The target is a DUF1292 domain-containing protein from Paenibacillus.

Target sequence: MSEVKRIAILKPVFGTEVDLIGDQGETEPYRIAAEFQLGDRAYAGLQSQSMRKDDEIAFFRILIDGEQEPELESIEDDEEWEAVAEAYDDLLFEGDERP

Starting antibody Fv, numbered sequentially along each chain: VH: EVQLQESGPSLVKPSQTLSLTCSVTGDSVDDKPWSWIRKFPGNKLEYMGYIDNSGSTEYHPSLKSRISITRDTSKNQYYLQLNSVTTEDTATYYCARGLLDYWGQGTSVTVSS VL: DIVLTQSPATLSVTPGDSVSLSCRASQSILEFLHWYQQKSHESPRLLIKYAKLLASGIPSRFSGSGSGTDFTLSINSVETEDFGMYFCQQLNVDSQTFGGGTKLEIK

Folding the sequences together gives this model.
Amino acid sequence: MSEVKRIAILKPVFGTEVDLIGDQGETEPYRIAAEFQLGDRAYAGLQSQSMRKDDEIAFFRILIDGEQEPELESIEDDEEWEAVAEAYDDLLFEGDERP
Amino acid sequence: EVQLQESGPSLVKPSQTLSLTCSVTGDSVDDKPWSWIRKFPGNKLEYMGYIDNSGSTEYHPSLKSRISITRDTSKNQYYLQLNSVTTEDTATYYCARGLLDYWGQGTSVTVSS
Amino acid sequence: DIVLTQSPATLSVTPGDSVSLSCRASQSILEFLHWYQQKSHESPRLLIKYAKLLASGIPSRFSGSGSGTDFTLSINSVETEDFGMYFCQQLNVDSQTFGGGTKLEIK
Repeated sequence: MSEVKRIAILKPVFGTEVDLIGDQGETEPYRIAAEFQLGDRAYAGLQSQSMRKDDEIAFFRILIDGEQEPELESIEDDEEWEAVAEAYDDLLFEGDERP
Repeated sequence: EVQLQESGPSLVKPSQTLSLTCSVTGDSVDDKPWSWIRKFPGNKLEYMGYIDNSGSTEYHPSLKSRISITRDTSKNQYYLQLNSVTTEDTATYYCARGLLDYWGQGTSVTVSS
Repeated sequence: DIVLTQSPATLSVTPGDSVSLSCRASQSILEFLHWYQQKSHESPRLLIKYAKLLASGIPSRFSGSGSGTDFTLSINSVETEDFGMYFCQQLNVDSQTFGGGTKLEIK
């Protein structure tokens, strides 16, 4: 029984990138590096251009809370973020071993 | 209004490559993801894959070895190529916009010797 | 792989009846399930997004419910134009995406 599963929620709607809105209303494109289900929640791993250079990734919850399109929510809980990061690493490990 | 129309051969011989075209009006193939779906005899639907606004593709794993989706933005068209077909590829093929909210009329393809 | 099982395979009803169609996933897919209608000689039509959100232009007699593994499409007071095939779709990229369908036919 696999705990992490690949899904396609964002890419079919938005393509390969989403624009994130910063605190001052500025927009920045983020590449959708991964989309996956872990337990009872769905998550995305996103990377800006600068984050890709530094091998950084940001994780977000994917929500369908009465909206016509998926939305993204920050993960403020460090324990949740670490579990999501571990699930992402597991997803990459399985992908690298598959042809 | 968004409209999609499939075109291509209705008969293909086994081992050949199936090539289909989707012509899009009322929207742009470089603005949104665009998909191919097929329906087998017996009413079974299969999602084949999509091409997104950047030109990147995602394919169903069972088809990855023989499917290709491409586009020509100047003609506002995108294409399906399916290599090494067998009689099991006999189906009605649909193109659809990424959320599958707009579909073409479908084109029937028979694979037979 | 995640398998979607739709039941019943065929449902015979009289216009005016209210019906429920079932889609069961072999593993949890949360709310990431869409419903489609396909009438004879027509293309599929999106009815319900994300288990419960009515797609644009779809009559309010259609509704969806469920999450996890058990999903239901309900039609309140079936009309003659509602007869046809109904499919559920899940969004996992490593699995078959559609259920086998339910045929809604006139009794």

All structures and binding outcomes described here are computed, and none comes from an assay.

Next to the starting design, which serves as the parent sequence, the mutant with heavy D52E and L99T and light Y50S and L54M is predicted to bind far worse. It has no reliable pose, so only the old contacts can be read. Heavy Asp52 and light Leu54 merely graze the target, whereas heavy Leu99 rests on target Val13 and light Tyr50 covers target Ile64 and Pro70. Small polar replacements at these two hydrophobic contacts are a plausible cause.

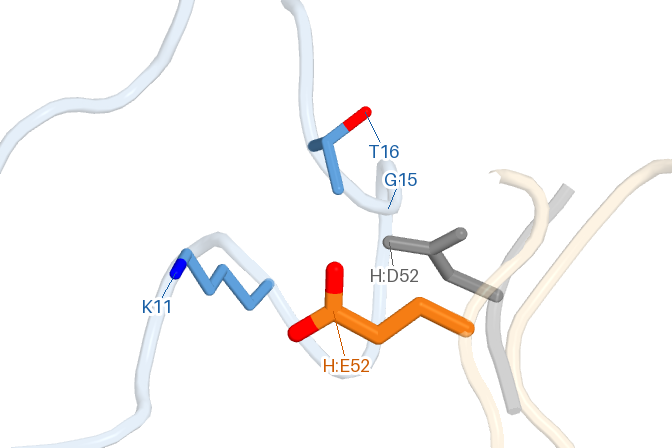
Heavy D52E near target Lys11, Gly15 and Thr16, with the old side chain gray, the new one orange and target residues blue. Throughout, dashed lines are the polar contacts of just the one model drawn; a bond that most other predictions lack is treated as absent in the text.

The binder bearing heavy P33L and light L30K, F32W and L91R is expected to engage the target less tightly than the parent sequence does. The pose shifts, and heavy Leu33 meets target Lys11 and Pro12 where the proline lay on Pro12 and Gly15. Light Trp32 adds target Ile7 and a hydrogen bond to Gln37, but light Lys30 loses the leucine's contacts with target Asp40, Arg41 and Ala42. Light Arg91 also gives up a backbone hydrogen bond to target Ala8. These losses may outweigh the broader reach of the tryptophan.

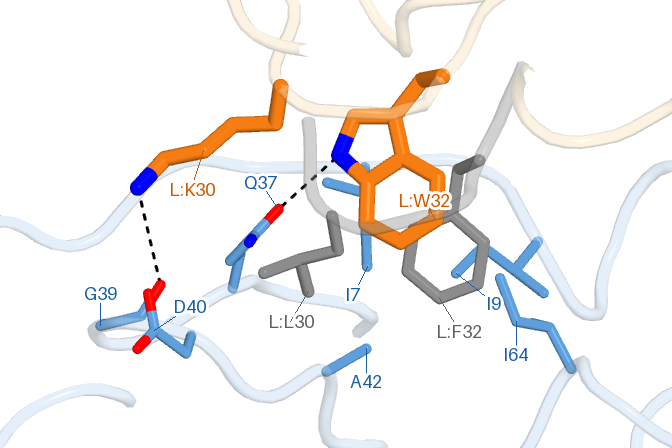
Light F32W and L30K with target Ile7, Ile9, Gln37, Asp40, Ala42 and Ile64.

With light S28K, L30W, L91P and N92G, the binder likely ranks alongside the parent sequence in predicted binding. Light Lys28 trades a backbone hydrogen bond with target Gln37 for a salt bridge to Asp40, and light Trp30 lies against target Lys5 and Gln37 while bonding to the backbone of Gly39. Proline has no amide hydrogen to donate, and the backbone bond to target Ala8 passes from light position 91 to Gly92. Gains and losses appear to cancel, and the parent sequence is retained.

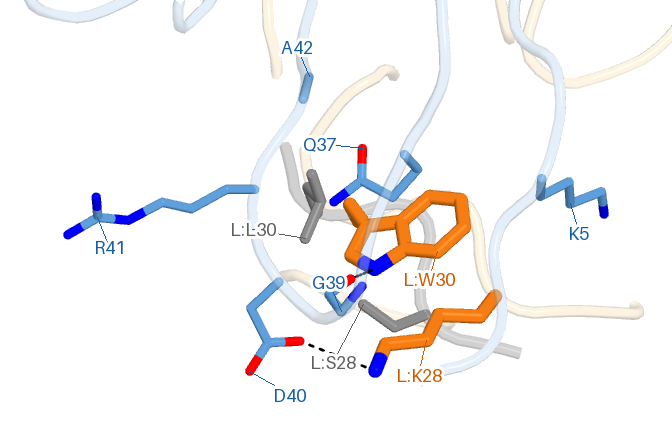
Light L30W and S28K with target Lys5, Gln37, Gly39 and Asp40.

It would seem that heavy G98S and light I29E leave predicted affinity lower. Heavy Ser98, like the glycine, only skims the target around Pro12. Light Glu29 forms a salt bridge with target Lys5, but neighboring light Ser28 switches from target Gln37 to Lys5, and light Glu31 and Phe32 lose target Ile64 and Ala42, respectively. The new charge pair may come at the expense of the fit of CDR-L1.

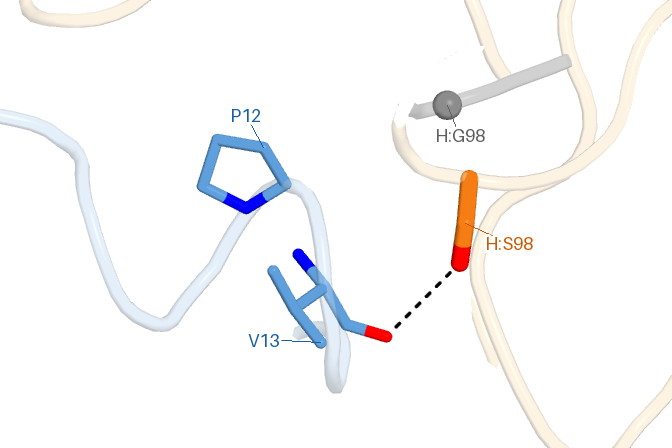
Heavy G98S beside target Pro12 and Val13.

For heavy E58L with light F32Y, the computed binding verdict is unfavorable. Heavy Glu58 in CDR-H2 only brushes target Lys11, and the leucine makes no lasting contact. Light Tyr32 keeps the phenylalanine's contacts with target Ile9, Ala42 and Ile64. Elsewhere, heavy Pro33 gains target Val13 and Phe14, while light Ser28, Leu30 and Glu31 each give up a contact. The substituted residues offer no clear explanation for the decline.

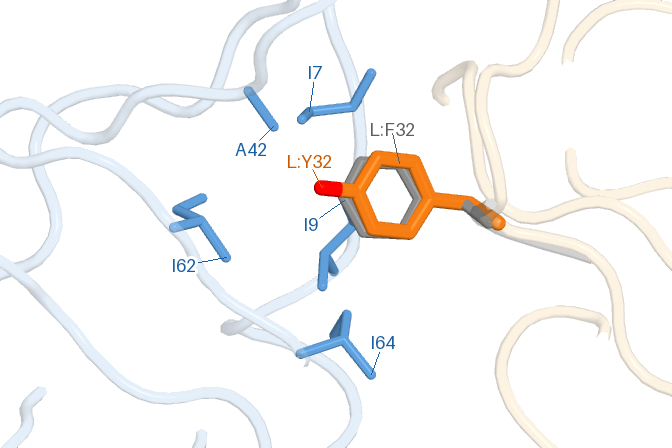
Light F32Y among target Ile7, Ile9, Ala42, Ile62 and Ile64.

Next to the parent sequence, the heavy D52W and light V93S mutant is predicted to bind worse. Heavy Trp52 reaches target Lys11 and Thr16, but nearby heavy Ser54 loses its hydrogen bond to Thr16. In CDR-L3, light Val93 lies along target Arg6, Ile7 and Ala8, which the serine scarcely reaches, and light Asn92 no longer bonds to the backbone of Arg6. Added bulk in one loop and lost nonpolar surface in the other could both contribute.

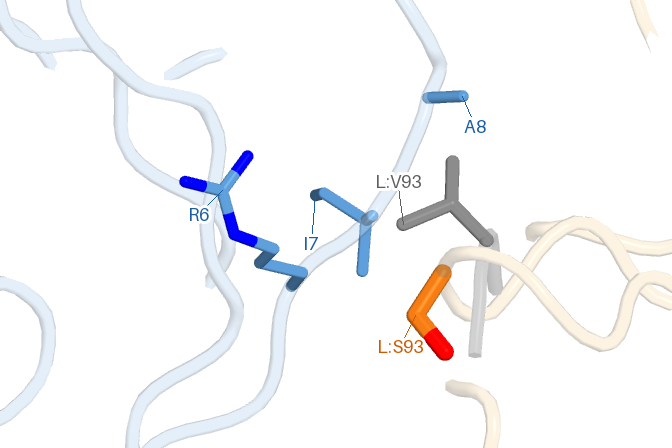
Light V93S alongside target Arg6, Ile7 and Ala8.

The binder bearing light S28Y and E31Y is expected to engage the target far less tightly than the parent sequence does. Before substitution, light Ser28 makes a backbone hydrogen bond with target Gln37, and light Glu31 leans on target Ile64. The mutant cannot be placed with confidence, so the idea that two more rings crowd CDR-L1 remains a conjecture.

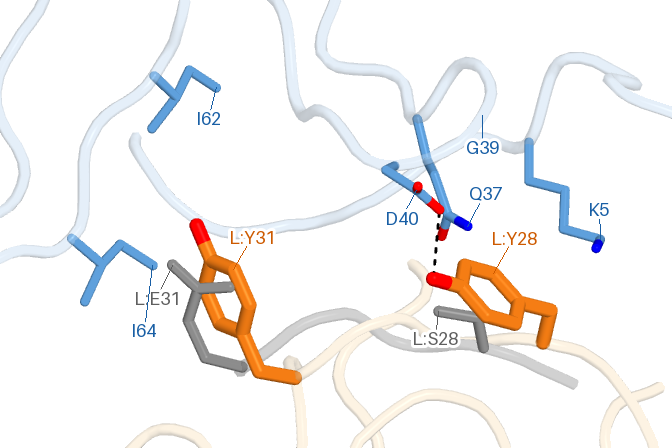
Light S28Y and E31Y near target Lys5, Gln37, Asp40 and Ile64.

With heavy Y50E and light L91F, the binder likely falls far below the parent sequence in predicted binding. Again no dependable pose emerges. Light Leu91 ordinarily bonds to the backbone of target Ala8 and touches Ile9, where a rigid ring may fit poorly. Heavy Tyr50 only grazes target Lys11, but replacing it with a charged residue could unsettle the surrounding loops.

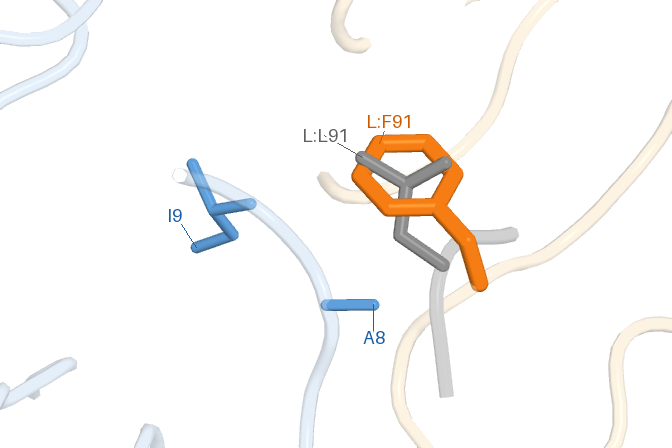
Light L91F beside target Ala8 and Ile9.

It would seem that heavy E58Y and light F32Y leave predicted affinity much higher. Light Tyr32 stays on target Ile9 and Ile64 but leaves Ala42, and heavy Tyr58 has no persistent target contact. Heavy Pro33 spreads onto target Val13 and Phe14, and heavy Tyr50 settles on Pro12, although heavy Ser54 and light Ser28 and Leu91 lose hydrogen bonds. This mutant differs from the one pairing light F32Y with heavy E58L only at heavy position 58, so the residue there accounts for the gap between them. Its effect is presumably indirect, perhaps through support of heavy Tyr50. Both substitutions enter the parent sequence.

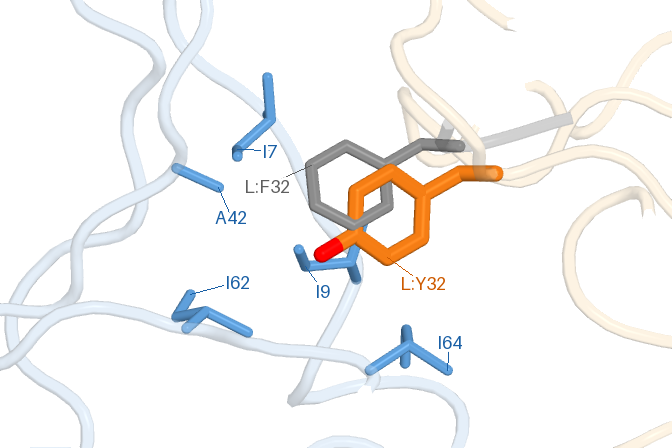
Light F32Y with target Ile7, Ile9, Ala42, Ile62 and Ile64.

For heavy N53Q and S56R with light Y50V and L53M, the computed binding verdict is strongly unfavorable. In the new parent sequence, heavy Asn53 bonds to the backbone of target Thr16, which heavy Ser56 just reaches. Light Tyr50 and Leu53 share target Ile64, with the tyrosine extending to Pro70. The mutant yields no trustworthy pose, but valine is probably too short to span that surface.

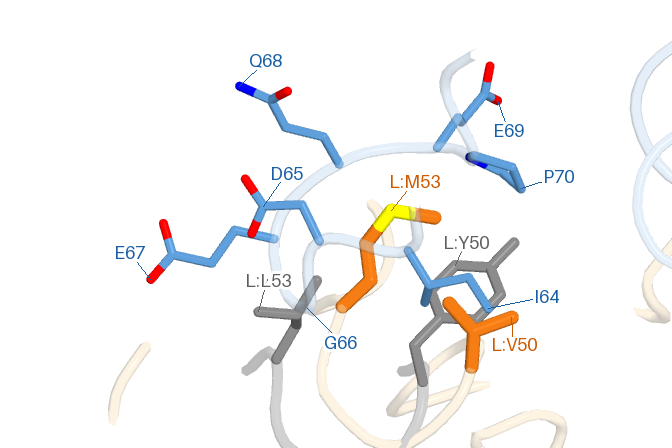
Light L53M and Y50V along the target segment from Ile64 to Pro70.

Next to the parent sequence, the heavy D52R and light L53F mutant is predicted to bind far worse. Heavy Asp52 now sits against target Gly15, and light Leu53 against target Ile64. Both replacements are larger, and the arginine brings positive charge near target Lys11. Crowding or repulsion is possible, although the mutant's placement is too uncertain to show either.

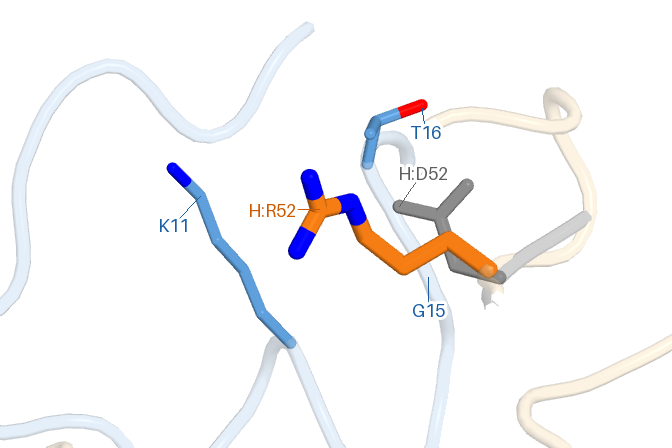
Heavy D52R near target Lys11, Gly15 and Thr16, with the mutant laid onto the pose of the parent sequence.

The binder bearing heavy Y50W and S56T and light Y50L and L91M is expected to engage the target far less tightly than the parent sequence does. No reliable complex is obtained. Heavy Ser56 and light Leu91 are marginal contacts in the parent sequence, but the heavy and light tyrosines cover target Pro12 and Pro70, respectively. Aromatic rings pack well against proline, and these sites may need the particular size and shape of tyrosine.

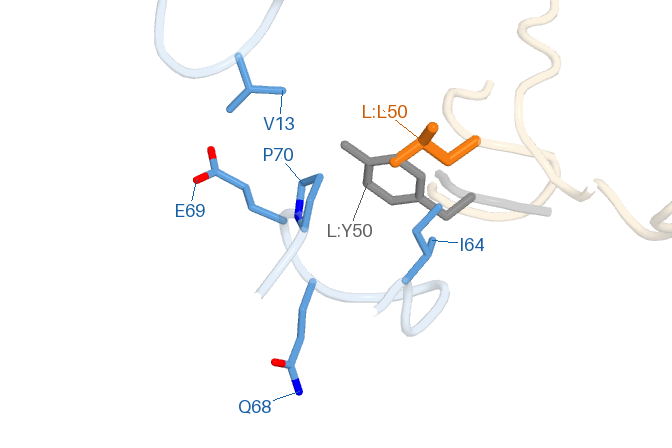
Light Y50L with target Val13, Ile64, Gln68 and Pro70.

With heavy G98A and light E31I, L91V and N92W, the binder likely ranks above the parent sequence in predicted binding. Light Trp92 exchanges the asparagine's hydrogen bonds to target Lys5 and Gln37 for packing across Ile7, Ile9, Gln37 and Ala42, while keeping the backbone bond to Ala8. Heavy Ala98 brings a methyl group to target Val13, and light Ile31 gives target Ile64 a nonpolar partner in place of glutamate. Light Val91 stays marginal, and light Leu30 loses target Gln37. Fuller hydrophobic coverage probably explains the gain, though no single substitution can be credited, and all four join the parent sequence.

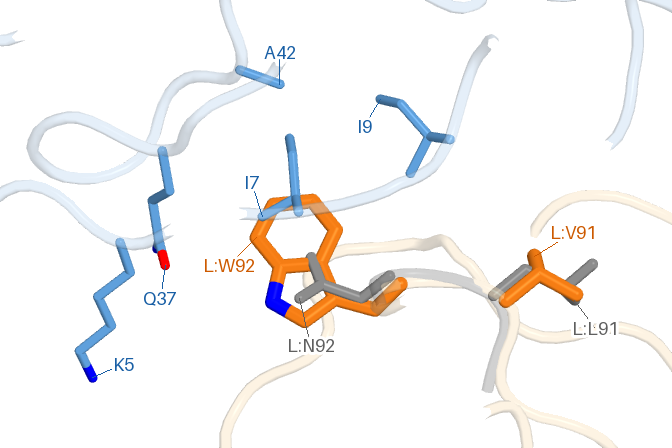
Light N92W and L91V with target Lys5, Ile7, Ile9, Gln37 and Ala42.

It would seem that heavy D52P and light D94W leave predicted affinity lower. Heavy Asp52 lies on target Gly15 and bonds to the backbone of Thr16, whereas the proline loses that bond and hardly reaches Gly15. Heavy Ala98 also leaves target Val13. Light Trp94 retains target Ala8 and adds the terminal Pro99, apparently too little to compensate.

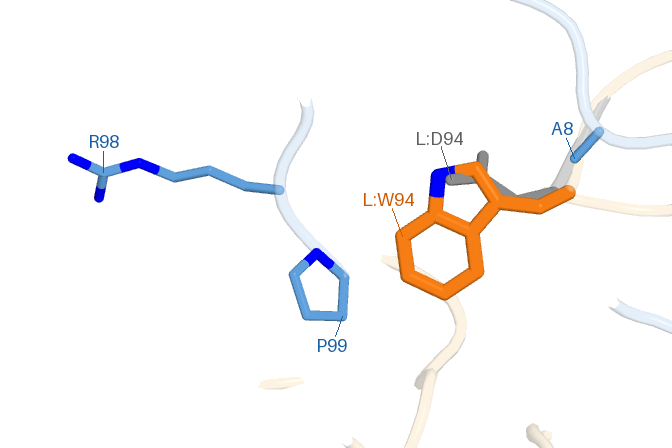
Light D94W with target Ala8, Arg98 and Pro99.

For heavy P33M and Y50D, the computed binding verdict is strongly unfavorable. The pose shifts, and heavy Met33 meets only target Lys11 and Pro12, where the proline followed Pro12 through Gly15. Heavy Asp50 abandons target Pro12 for a salt bridge with target Arg98. Heavy Asp52 and Ala98 and light Ile31 also lose their former packing partners, which suggests that a salt bridge is a poor substitute for the close fit on this helical turn.

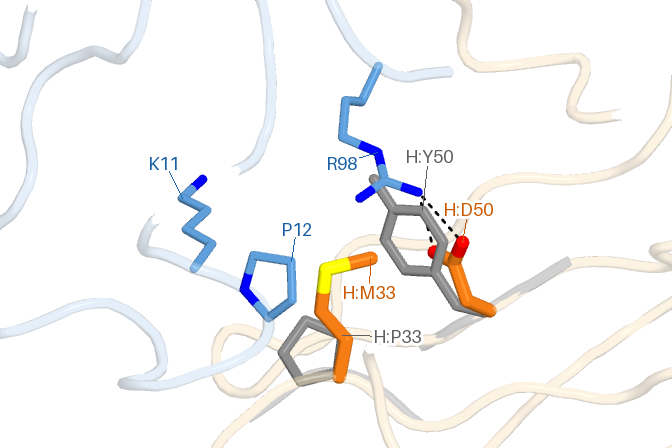
Heavy P33M and Y50D with target Lys11, Pro12 and Arg98, with the old binder laid onto the new pose.

The best design overall carries heavy E58Y and G98A and light E31I, F32Y, L91V and N92W. It is predicted to bind far better than the starting design, and its interface is modelled with confidence.

Final sequences: VH: EVQLQESGPSLVKPSQTLSLTCSVTGDSVDDKPWSWIRKFPGNKLEYMGYIDNSGSTYYHPSLKSRISITRDTSKNQYYLQLNSVTTEDTATYYCARALLDYWGQGTSVTVSS VL: DIVLTQSPATLSVTPGDSVSLSCRASQSILIYLHWYQQKSHESPRLLIKYAKLLASGIPSRFSGSGSGTDFTLSINSVETEDFGMYFCQQVWVDSQTFGGGTKLEIK

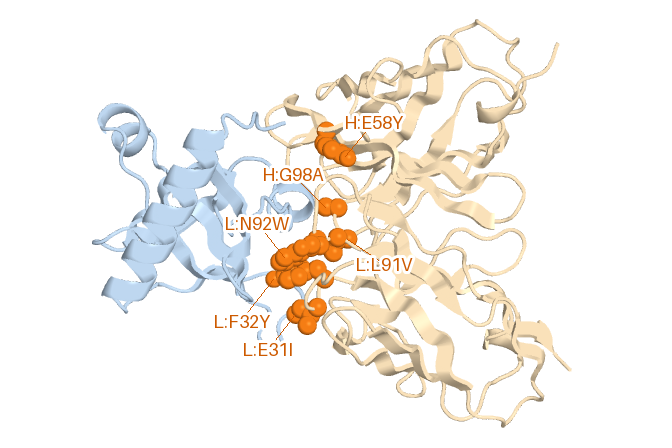
The whole final complex, with the target pale blue, the binder pale orange and side chains that differ from the start as orange spheres.

The predictions favor a binder that covers the target's hydrophobic surfaces with closely fitting side chains. On the heavy chain, compact Pro33 follows target Pro12 through Gly15, aromatic Tyr50 covers Pro12, and aliphatic Ala98 and Leu99 meet Val13. Short polar Asp52 and Ser54 bond to target Thr16, and position 58 favors tyrosine over leucine despite lacking a steady contact.

On the light chain, the favored design places a large aromatic residue at 92 across target Ile7, Ile9 and Ala42, with its backbone bonded to Ala8. Light Ile31, Tyr32 and Tyr50 surround target Ile64, Tyr50 extends to Pro70, and framework Lys49 hydrogen bonds to target Gln68.

The predictions argue against replacing heavy Pro33, heavy Asp52 or either Tyr50, against long or aromatic side chains at light position 91, and against trading packing for peripheral salt bridges. Because these substitutions are all made in combination with others, the cautions rest on recurring patterns rather than isolated effects.